Designing a nanobody against 4-oxalocrotonate tautomerase

The target is 4-oxalocrotonate tautomerase from Burkholderiales: MPLTRISAPRHLPHAKVKALADAAQEALVSTCNVPPNDLFQLLARFDAEEMILDPTFGGVRRSLDACIVEITFLQGRTDEQKRQLYKQLTARAVEAGFRPDDVMIALVENSRMDWSLGHGVAYADHVQSSKQAES

The starting nanobody, numbered sequentially along its chain: QVQLVESGGGLVQAGGSLRLSCAASGYTDSILMMGWFRQAPGKEREGVAAMFLADDGTLYADSVKGRFTISRDKGKNTVYLQMDSLKPEDTATYYCAAITKSSSGILTLHWGQGTQVTVSS

This is the structural model for those sequences.
């Protein structure tokens, strides 16, 4: 159910930005109990004048290749799951050729009432599927 | 109003060297970072090198590591790009860039007009 938004500089190759998106999804699956088939991603490209990041805030050295990965997902993950998410996403991005200082991650947690998956229905109002195992 | 003026471009044979300079003037804000981008015809602009002015930290694109060196004069806001072992693939317009931060925390990206570097075989 996560919605992942990647803001990237326009000058980066499309394949590199796609690899960052893959890194985010793989990290969510491996660290945050996200089902592998829950994929919702937006990839947005910005001209340099429209995406200006502080190059040194927080003791980090960001180049003009720096990207932002924003993830909105349901609350309930522990602090340790979030730490592992940041670590694994960044490690996978590095494998794809990113500098670790160029990957900024922000999370927004919300509840089932804060989602409508379509049809104007709050996700909180969904009933359990008849396909789910009975306890 | 911040102005960035590049100089030092030109025509050089493969294996040769050029030194680019970029002088910053007209600023009232802190300059946090200065660096170089390049753009070849029909390609996207790409980062080449950057310098963080507070501690002289540097970053380089993989394609230029070991061949290009960014440096600056102490006490001046002028940065240099020493380009050695030039290849035809380095042919591009080279742009100086700077990020400034105002006293209220507003970040601004500034570009120079560009200087042409042409490397012939």
């Amino acid at each position: 159910m996560p919605l992942t938004r990647i803001s990237a500089p326009r000058h980066l190759p499309h394949a590199k930005v796609k690899a960052l998106a893959d890194a985010a999804q793989e990290a969510l699956v491996s660290t945050c109990n996200v089902p592998p088939n829950d994929l919702f991603q937006l990839l947005a490209r910005f001209d340099a004048e429209e995406m200006i990041l502080d190059p040194t805030f927080g003791g980090v050295r960001r180049s003009l290749d720096a990207c932002i990965v924003e993830i909105t997902f349901l609350q309930g993950r522990t602090d340790e799951q979030k730490r592992q998410l940041y670590k694994q996403l960044t490690a996978r991005a590095v494998e794809a050729g990113f500098r670790p200082d160029d990957v900024m991650i922000a999370l927004v947690e919300n509840s089932r009432m804060d989602w409508s998956l379509g049809h104007g229905v709050a996700y909180a109002d969904h009933v359990q599927s008849s396909k789910q195992a009975e306890s | 109003q911040v102005q960035l003026v590049e100089s030092g471009g030109g025509l050089v044979q493969a294996g040769g060297s050029l030194r680019l300079s970029c002088a910053a003037s007209g600023y009232t804000d802190s300059i946090l970072m200065m660096g170089w981008f390049r753009q070849a015809p029909g390609k996207e602009r790409e980062g080449v090198a950057a310098m963080f002015l507070a501690d002289d930290g540097t970053l380089y694109a993989d394609s230029v590591k070991g061949r290009f060196t960014i440096s600056r004069d102490k006490g001046k806001n002028t940065v240099y790009l020493q380009m050695d072992s030039l290849k035809p693939e380095d042919t591009a317009t080279y742009y100086c860039a700077a990020i400034t931060k105002s006293s209220s925390g507003i970040l601004t990206l500034h570009w120079g007009q560009g200087t042409q570097v042409t490397v012939s075989s």

Every structure and binding change here is a computational prediction, not an experimental observation.

Trial 1. With the starting design as our reference, we try L59F, L107A and L109E. The binder's Leu59, in CDR2, touches target Ser63 and Arg99. In CDR3, Leu107 lies against target Ile52 and Asp54, and Leu109 against target Ala48 and Ile52. Predicted affinity is far lower, and no reliable pose emerges. Shrinking one leucine and putting a charge in place of another probably spoils the nonpolar cover over target Ile52, though the phenylalanine could also contribute.

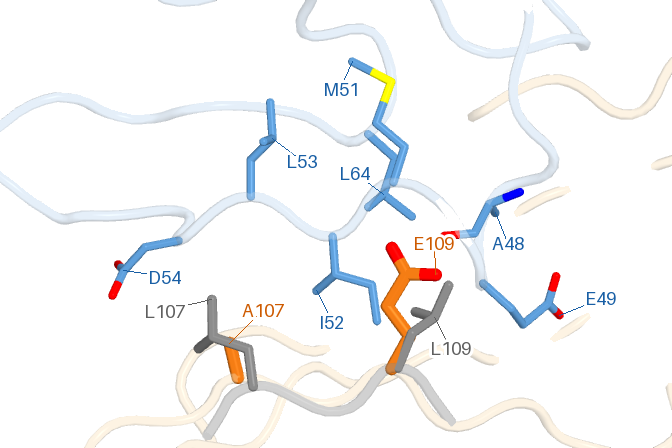
L109E and L107A, overlaid on the reference pose near target Ala48, Ile52 and Asp54, with old side chains gray, new ones orange and target residues blue. These views use one predicted model apiece and draw its polar contacts as dashes; some don't hold up in repeat predictions, and the text doesn't count them.

Trial 2. F52W and G57W both fall in CDR2, where Phe52 contacts target Pro55, Thr56 and Arg61, and Gly57 only grazes that arginine. The modelled interaction gets stronger, and this becomes the reference. Trp52 hydrogen-bonds to the backbone of target Pro55 and rests against Pro55, Arg61, Arg62 and Ser63. Trp57 also meets the target's Arg61, while binder Leu59 loses target Ser63. Broad indole rings plausibly suit proline and arginine surfaces, but we cannot divide the credit between them.

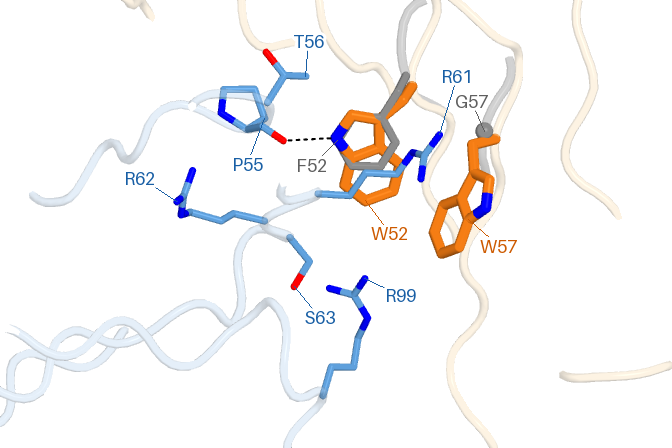
F52W and G57W beside target Pro55, Arg61, Arg62 and Ser63.

Trial 3. Next come D55E and L107D. The binder's Asp55, in CDR2, forms a salt bridge with target Arg61, and its Leu107 covers target Ile52 and Asp54. The modelled interaction gets much weaker, with no dependable pose to inspect. Glutamate keeps the charge, although its length may matter. The likelier problem is the new aspartate, which removes nonpolar surface and could repel target Asp54.

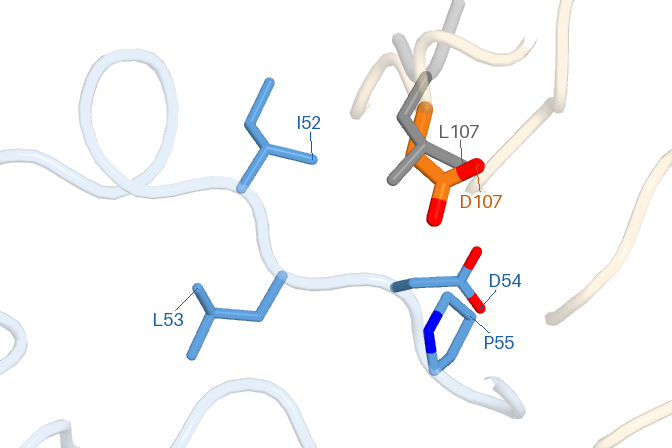
L107D, overlaid on the reference pose near target Ile52 and Asp54.

Trial 4. Here we have D29S, W52Y and W57G. Asp29, in CDR1, has no stable contact, while the two tryptophans together cover target Pro55 and Arg61 through Ser63. Predicted affinity comes out much lower. Tyr52 touches target Pro55, Thr56 and Arg61, and its hydrogen bond goes to the backbone of Arg62 instead of Pro55. Gly57 hardly reaches the target, and binder Leu59 regains target Ser63. The lost aromatic surface seems to outweigh these new contacts.

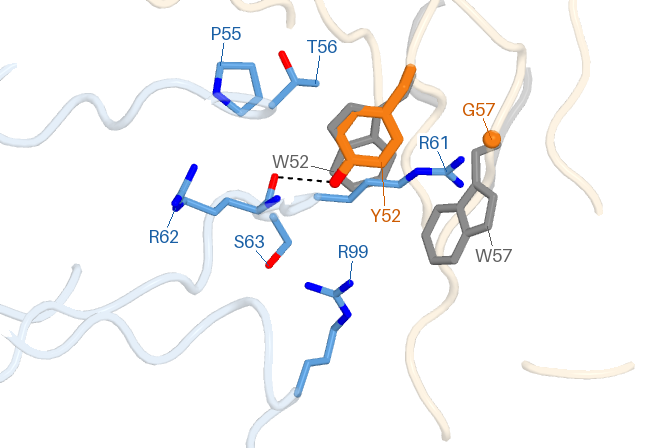
W52Y and W57G with target Pro55, Thr56, Arg61 and Arg62.

Trial 5. Now consider L59I and T100S. The binder's Leu59 leans on target Arg99, and Thr100, in CDR3, has no lasting partner on the target. Predicted affinity is higher, so both replacements enter the reference. Ile59 meets the same arginine, and Ser100 still makes no steady contact. The contacts do not explain this gain.

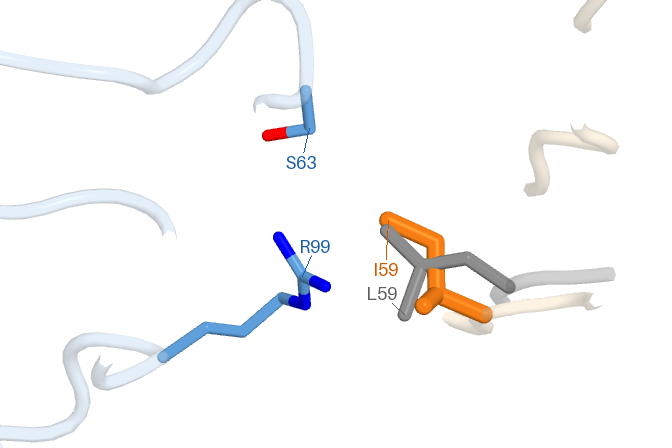
L59I near target Ser63 and Arg99.

Trial 6. L32P and M33Y take us to CDR1, where Leu32 and Met33 both touch target Pro55, and the methionine also reaches target Leu64. Predicted affinity is essentially unchanged, and the reference stays. Pro32 keeps the leucine's contact. Tyr33 retains the methionine's partners and adds target Ser63 and a hydrogen bond to the Leu64 backbone. That bond may only repay the cost of taking the polar groups out of water.

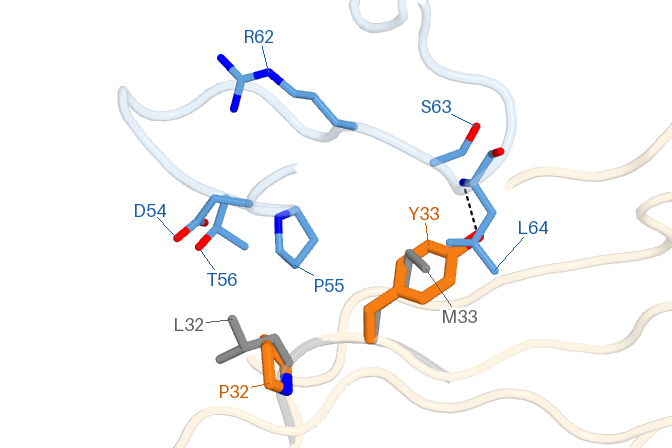
M33Y and L32P beside target Pro55, Ser63 and Leu64.

Trial 7. This time M33Y comes with A97I. The binder's Met33 contacts target Pro55 and Leu64, and Ala97, in CDR3, just brushes the latter. The modelled interaction is about as strong as before, so neither replacement is kept. Tyr33 repeats its contacts and backbone bond, Ile97 reaches target Leu64, and binder Leu109 picks up target Ile52. Added contact does not guarantee a predicted gain.

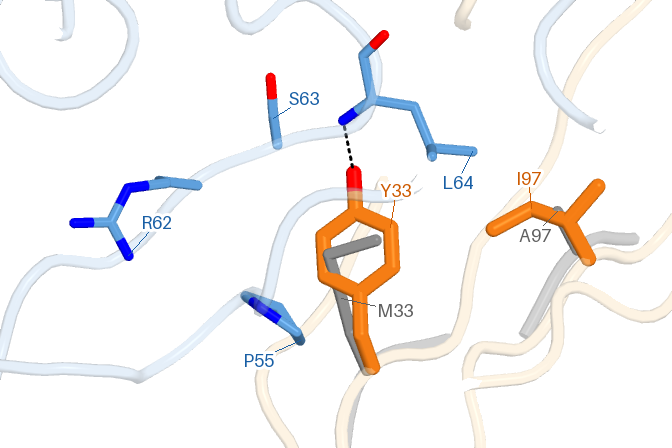
M33Y and A97I with target Pro55, Ser63 and Leu64.

Trial 8. M33Y is now paired with D56G. The binder's Met33 again starts against target Pro55 and Leu64, while Asp56, in CDR2, has no regular contact. Predicted affinity stays about level, and the reference holds. The tyrosine once more adds target Ser63 and the Leu64 backbone bond, and Gly56 gains no partner. The acid at binder position 56 appears dispensable in this setting.

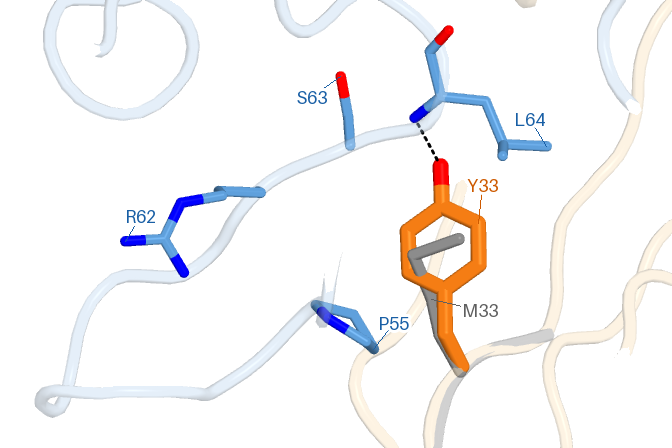
M33Y near target Pro55, Arg62, Ser63 and Leu64.

Trial 9. L32D and D55I replace a leucine resting on target Pro55 and the aspartate paired with target Arg61. The result is a far weaker modelled interaction, without a trustworthy pose. Either could be responsible: a carboxylate is a poor partner for a proline ring, and isoleucine cannot form a salt bridge.

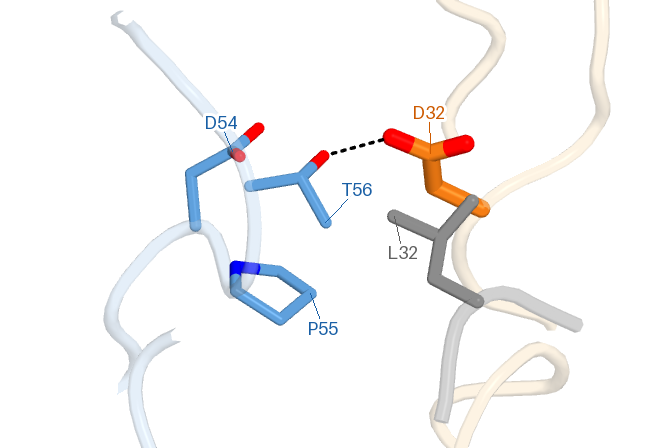
L32D beside target Asp54, Pro55 and Thr56.

Trial 10. Take D55Y, I99V and L109I. In the current reference, binder Asp55 pairs with target Arg61, Ile99 of CDR3 touches target Pro55 and Leu64, and Leu109 meets target Ala48, Glu49 and Leu64. Predicted affinity is much lower, and the binder's placement is uncertain. Losing the salt bridge is a plausible cause, but the smaller valine and the differently branched isoleucine may also fit less well.

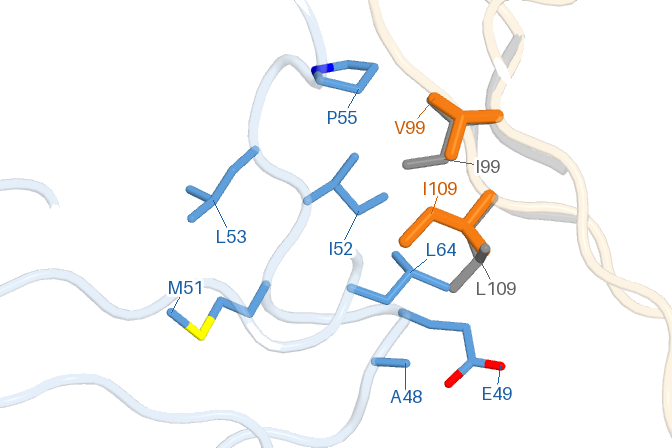
L109I and I99V, overlaid on the reference pose near target Ala48, Glu49, Pro55 and Leu64.

Trial 11. W52Y, L53G and W57G all lie in CDR2. The tryptophans cover target Pro55 and Arg61 through Ser63, whereas binder Leu53 makes no consistent contact. The modelled interaction gets far weaker. Tyr52 meets target Pro55, Thr56, Arg61 and Arg62, bonding to the last one's backbone. Gly57 scarcely reaches target Arg61, and binder Ile59 gains target Ser63. The resemblance to trial 4 suggests that the shared loss of the tryptophans is the main cause.

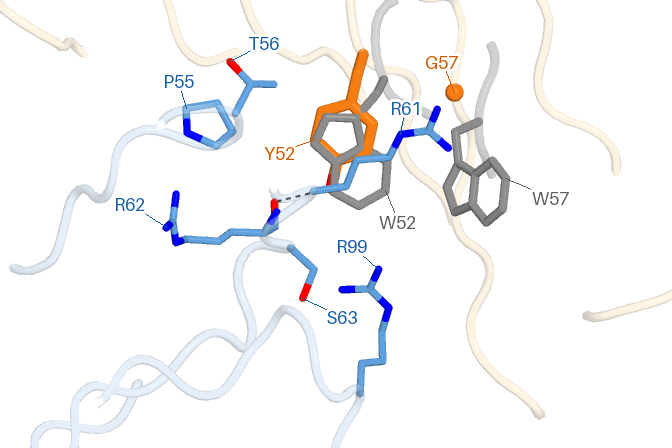
W52Y and W57G near target Pro55, Arg61, Arg62 and Ser63.

Trial 12. L107F and L109M vary the two CDR3 leucines. The first contacts target Ile52 and Asp54, the second target Ala48, Glu49 and Leu64. We get a much lower predicted affinity and no pose firm enough to read. Both new residues are nonpolar, so shape probably matters as well as hydrophobicity at one or both positions.

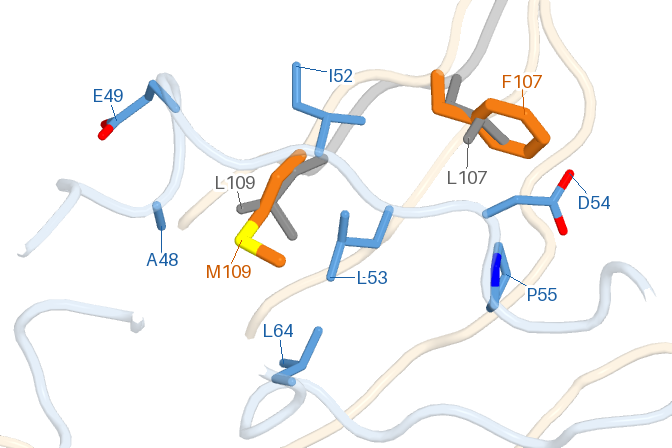
L107F and L109M with target Ala48, Ile52, Asp54 and Leu64.

Trial 13. The replacements are D55P, W57H and I99V. The binder's Asp55 and Trp57 both engage target Arg61, and its Ile99 touches target Pro55 and Leu64. Predicted affinity ends up far lower. His57 still meets the arginine, but the new proline only skims it, and Val99 keeps target Pro55 without reaching Leu64. The missing salt bridge and reduced packing could both contribute.

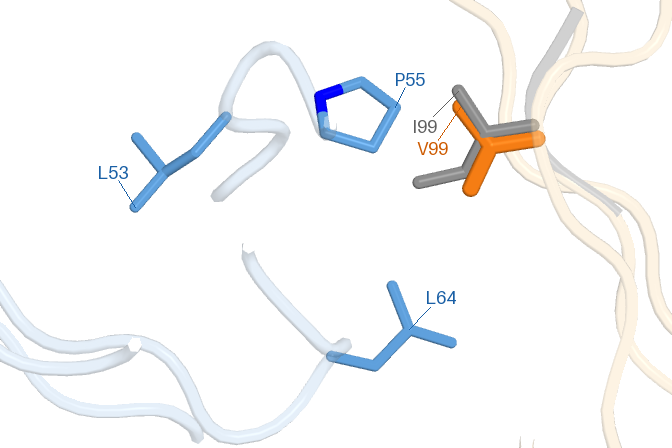
I99V beside target Leu53, Pro55 and Leu64.

Trial 14. We turn to L32N, M33I and W57E. The binder's Leu32 and Met33 share target Pro55, the methionine also touches target Leu64, and Trp57 lies along target Arg61. The modelled interaction becomes much weaker. All three positions keep their partners, while binder Trp52 gains a hydrogen bond to the target's Arg62 backbone and binder Leu109 loses target Leu64. Polar side chains may touch the same residues without replacing the nonpolar surface, even when glutamate faces arginine.

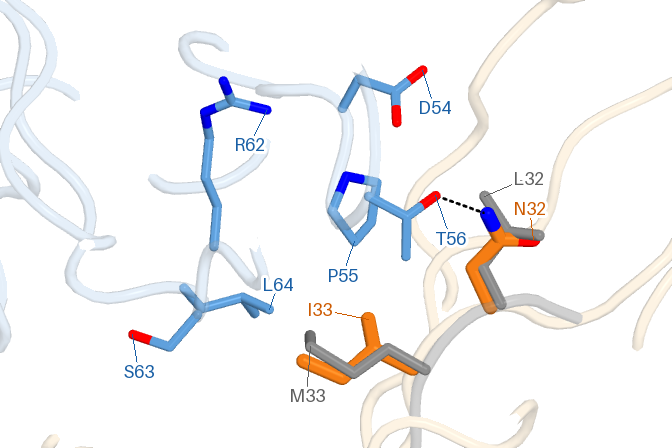
M33I and L32N near target Pro55 and Leu64.

Trial 15. W52Q, W57E and A97Y exchange the tryptophans over target Pro55 and Arg61 through Ser63, along with the alanine at the edge of target Leu64. Predicted affinity is far lower. Gln52 hydrogen-bonds to the backbones of target Pro55 and Arg62 and, like Glu57, touches target Arg61. Tyr97 reaches target Leu64, but binder Met33, Ile99 and Leu109 all lose it, while Met33 and Ile59 gain target Ser63. Hydrogen bonds apparently cannot make up for the indoles, and the tyrosine may crowd its neighbours.

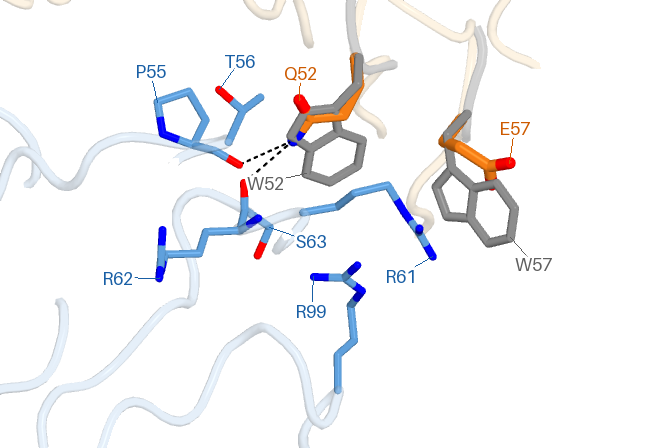
W52Q and W57E beside target Pro55, Arg61 and Arg62.

Trial 16. With L32M and L109K, we change one leucine on target Pro55 and another against target Ala48, Glu49 and Leu64. A much weaker modelled interaction follows. Met32 keeps its partner, and Lys109 touches target Ala48 and Leu64 and hydrogen-bonds to the Met51 backbone. The binder's framework residue Trp111 gains target Ala48 but loses its hydrogen bond to target Glu49. That loss, and a charge in a largely nonpolar patch, are likely costs.

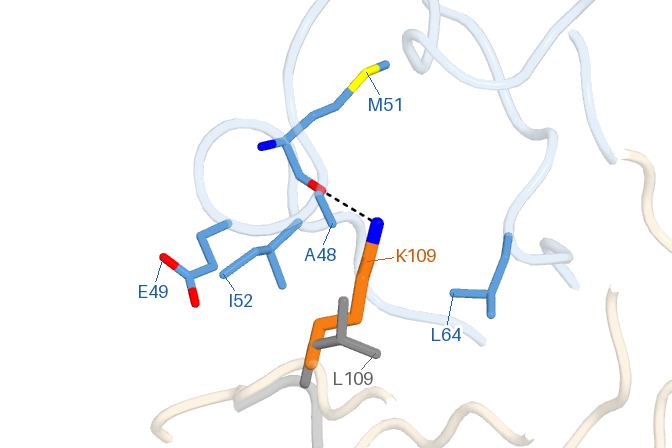
L109K with target Ala48, Glu49, Met51 and Leu64.

Trial 17. Now we combine M33Y, L53P and A97I. The binder's Met33 touches target Pro55 and Leu64, its Leu53 has no stable contact, and its Ala97 grazes target Leu64. The modelled interaction gets stronger, and all three join the reference. Tyr33 adds target Ser63 and the Leu64 backbone bond, and Ile97 rests against that leucine. Only L53P separates this from trial 7, so the proline makes the difference in this background, despite having no steady contact. It may stiffen CDR2 beside Trp52, though we do not know whether it would help alone.

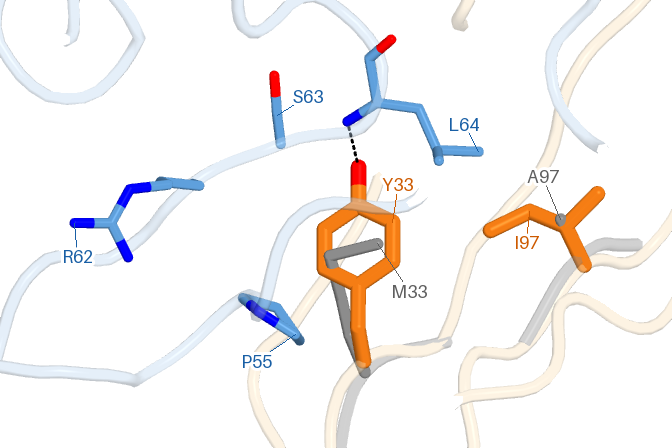
M33Y and A97I near target Pro55, Arg62, Ser63 and Leu64.

Trial 18. Consider L32N, I97E and I99F. The binder's Leu32 and Ile99 now touch target Pro55, and its Ile97 touches target Leu64. Predicted affinity is much lower. The replacements keep those partners, Phe99 adds target Leu64, and binder Leu107 gains target Pro55. However, binder Tyr33 loses its backbone bond, and framework Phe37 loses target His11 and Leu64. Extra bulk and a charge probably disturb the fit around that leucine.

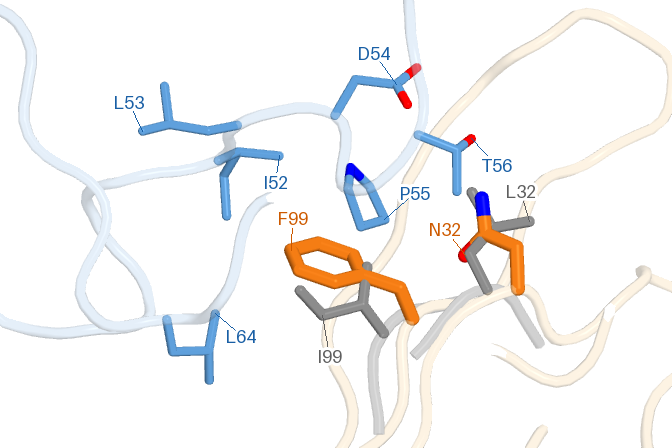
I99F and L32N beside target Pro55 and Leu64.

The best design is that of trial 17, carrying M33Y, F52W, L53P, G57W, L59I, A97I and T100S. Its interface is confidently modelled, and its predicted affinity is far higher than that of the starting design.

Its sequence: QVQLVESGGGLVQAGGSLRLSCAASGYTDSILYMGWFRQAPGKEREGVAAMWPADDWTIYADSVKGRFTISRDKGKNTVYLQMDSLKPEDTATYYCIAISKSSSGILTLHWGQGTQVTVSS

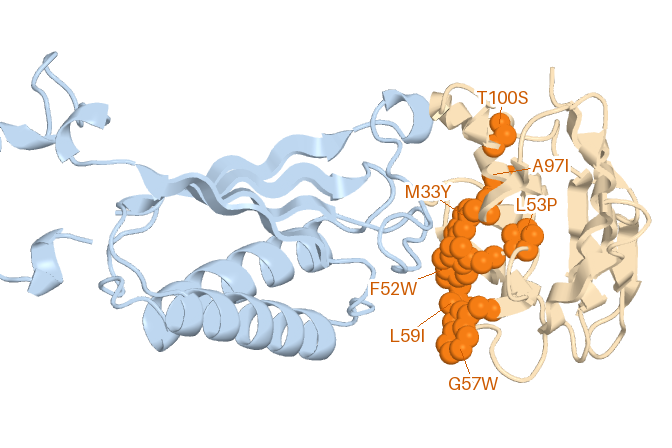
The whole final complex, with the target pale blue, the binder pale orange and side chains that differ from the start as orange spheres.

So what does this target want from a binder? The predictions favor broad aromatic cover for the target loop residues Pro55 and Arg61 through Ser63, supplied by binder Trp52 and Trp57. They also favor closely fitted aliphatic side chains: binder Leu32 and Ile99 on target Pro55, Ile97 on target Leu64, and Leu107 and Leu109 around target Ile52. Among polar contacts, the best model keeps salt bridges from binder Asp55 to target Arg61 and binder Lys101 to target Asp54, backbone hydrogen bonds made by the side chains of binder Tyr33 and Trp52, and the bond from binder Trp111 to target Glu49. Proline at binder position 53 helps alongside Tyr33 and Ile97, apparently indirectly.

The predictions disfavor designs that shrink the tryptophans, give up the binder's Asp55, reshape its CDR3 leucines, or put charges at binder positions 32, 97, 107 or 109. Those replacements all come in combinations, so the warning at any one position is an inference. Overall, the models favor keeping the nonpolar fit intact over trading it for another hydrogen bond.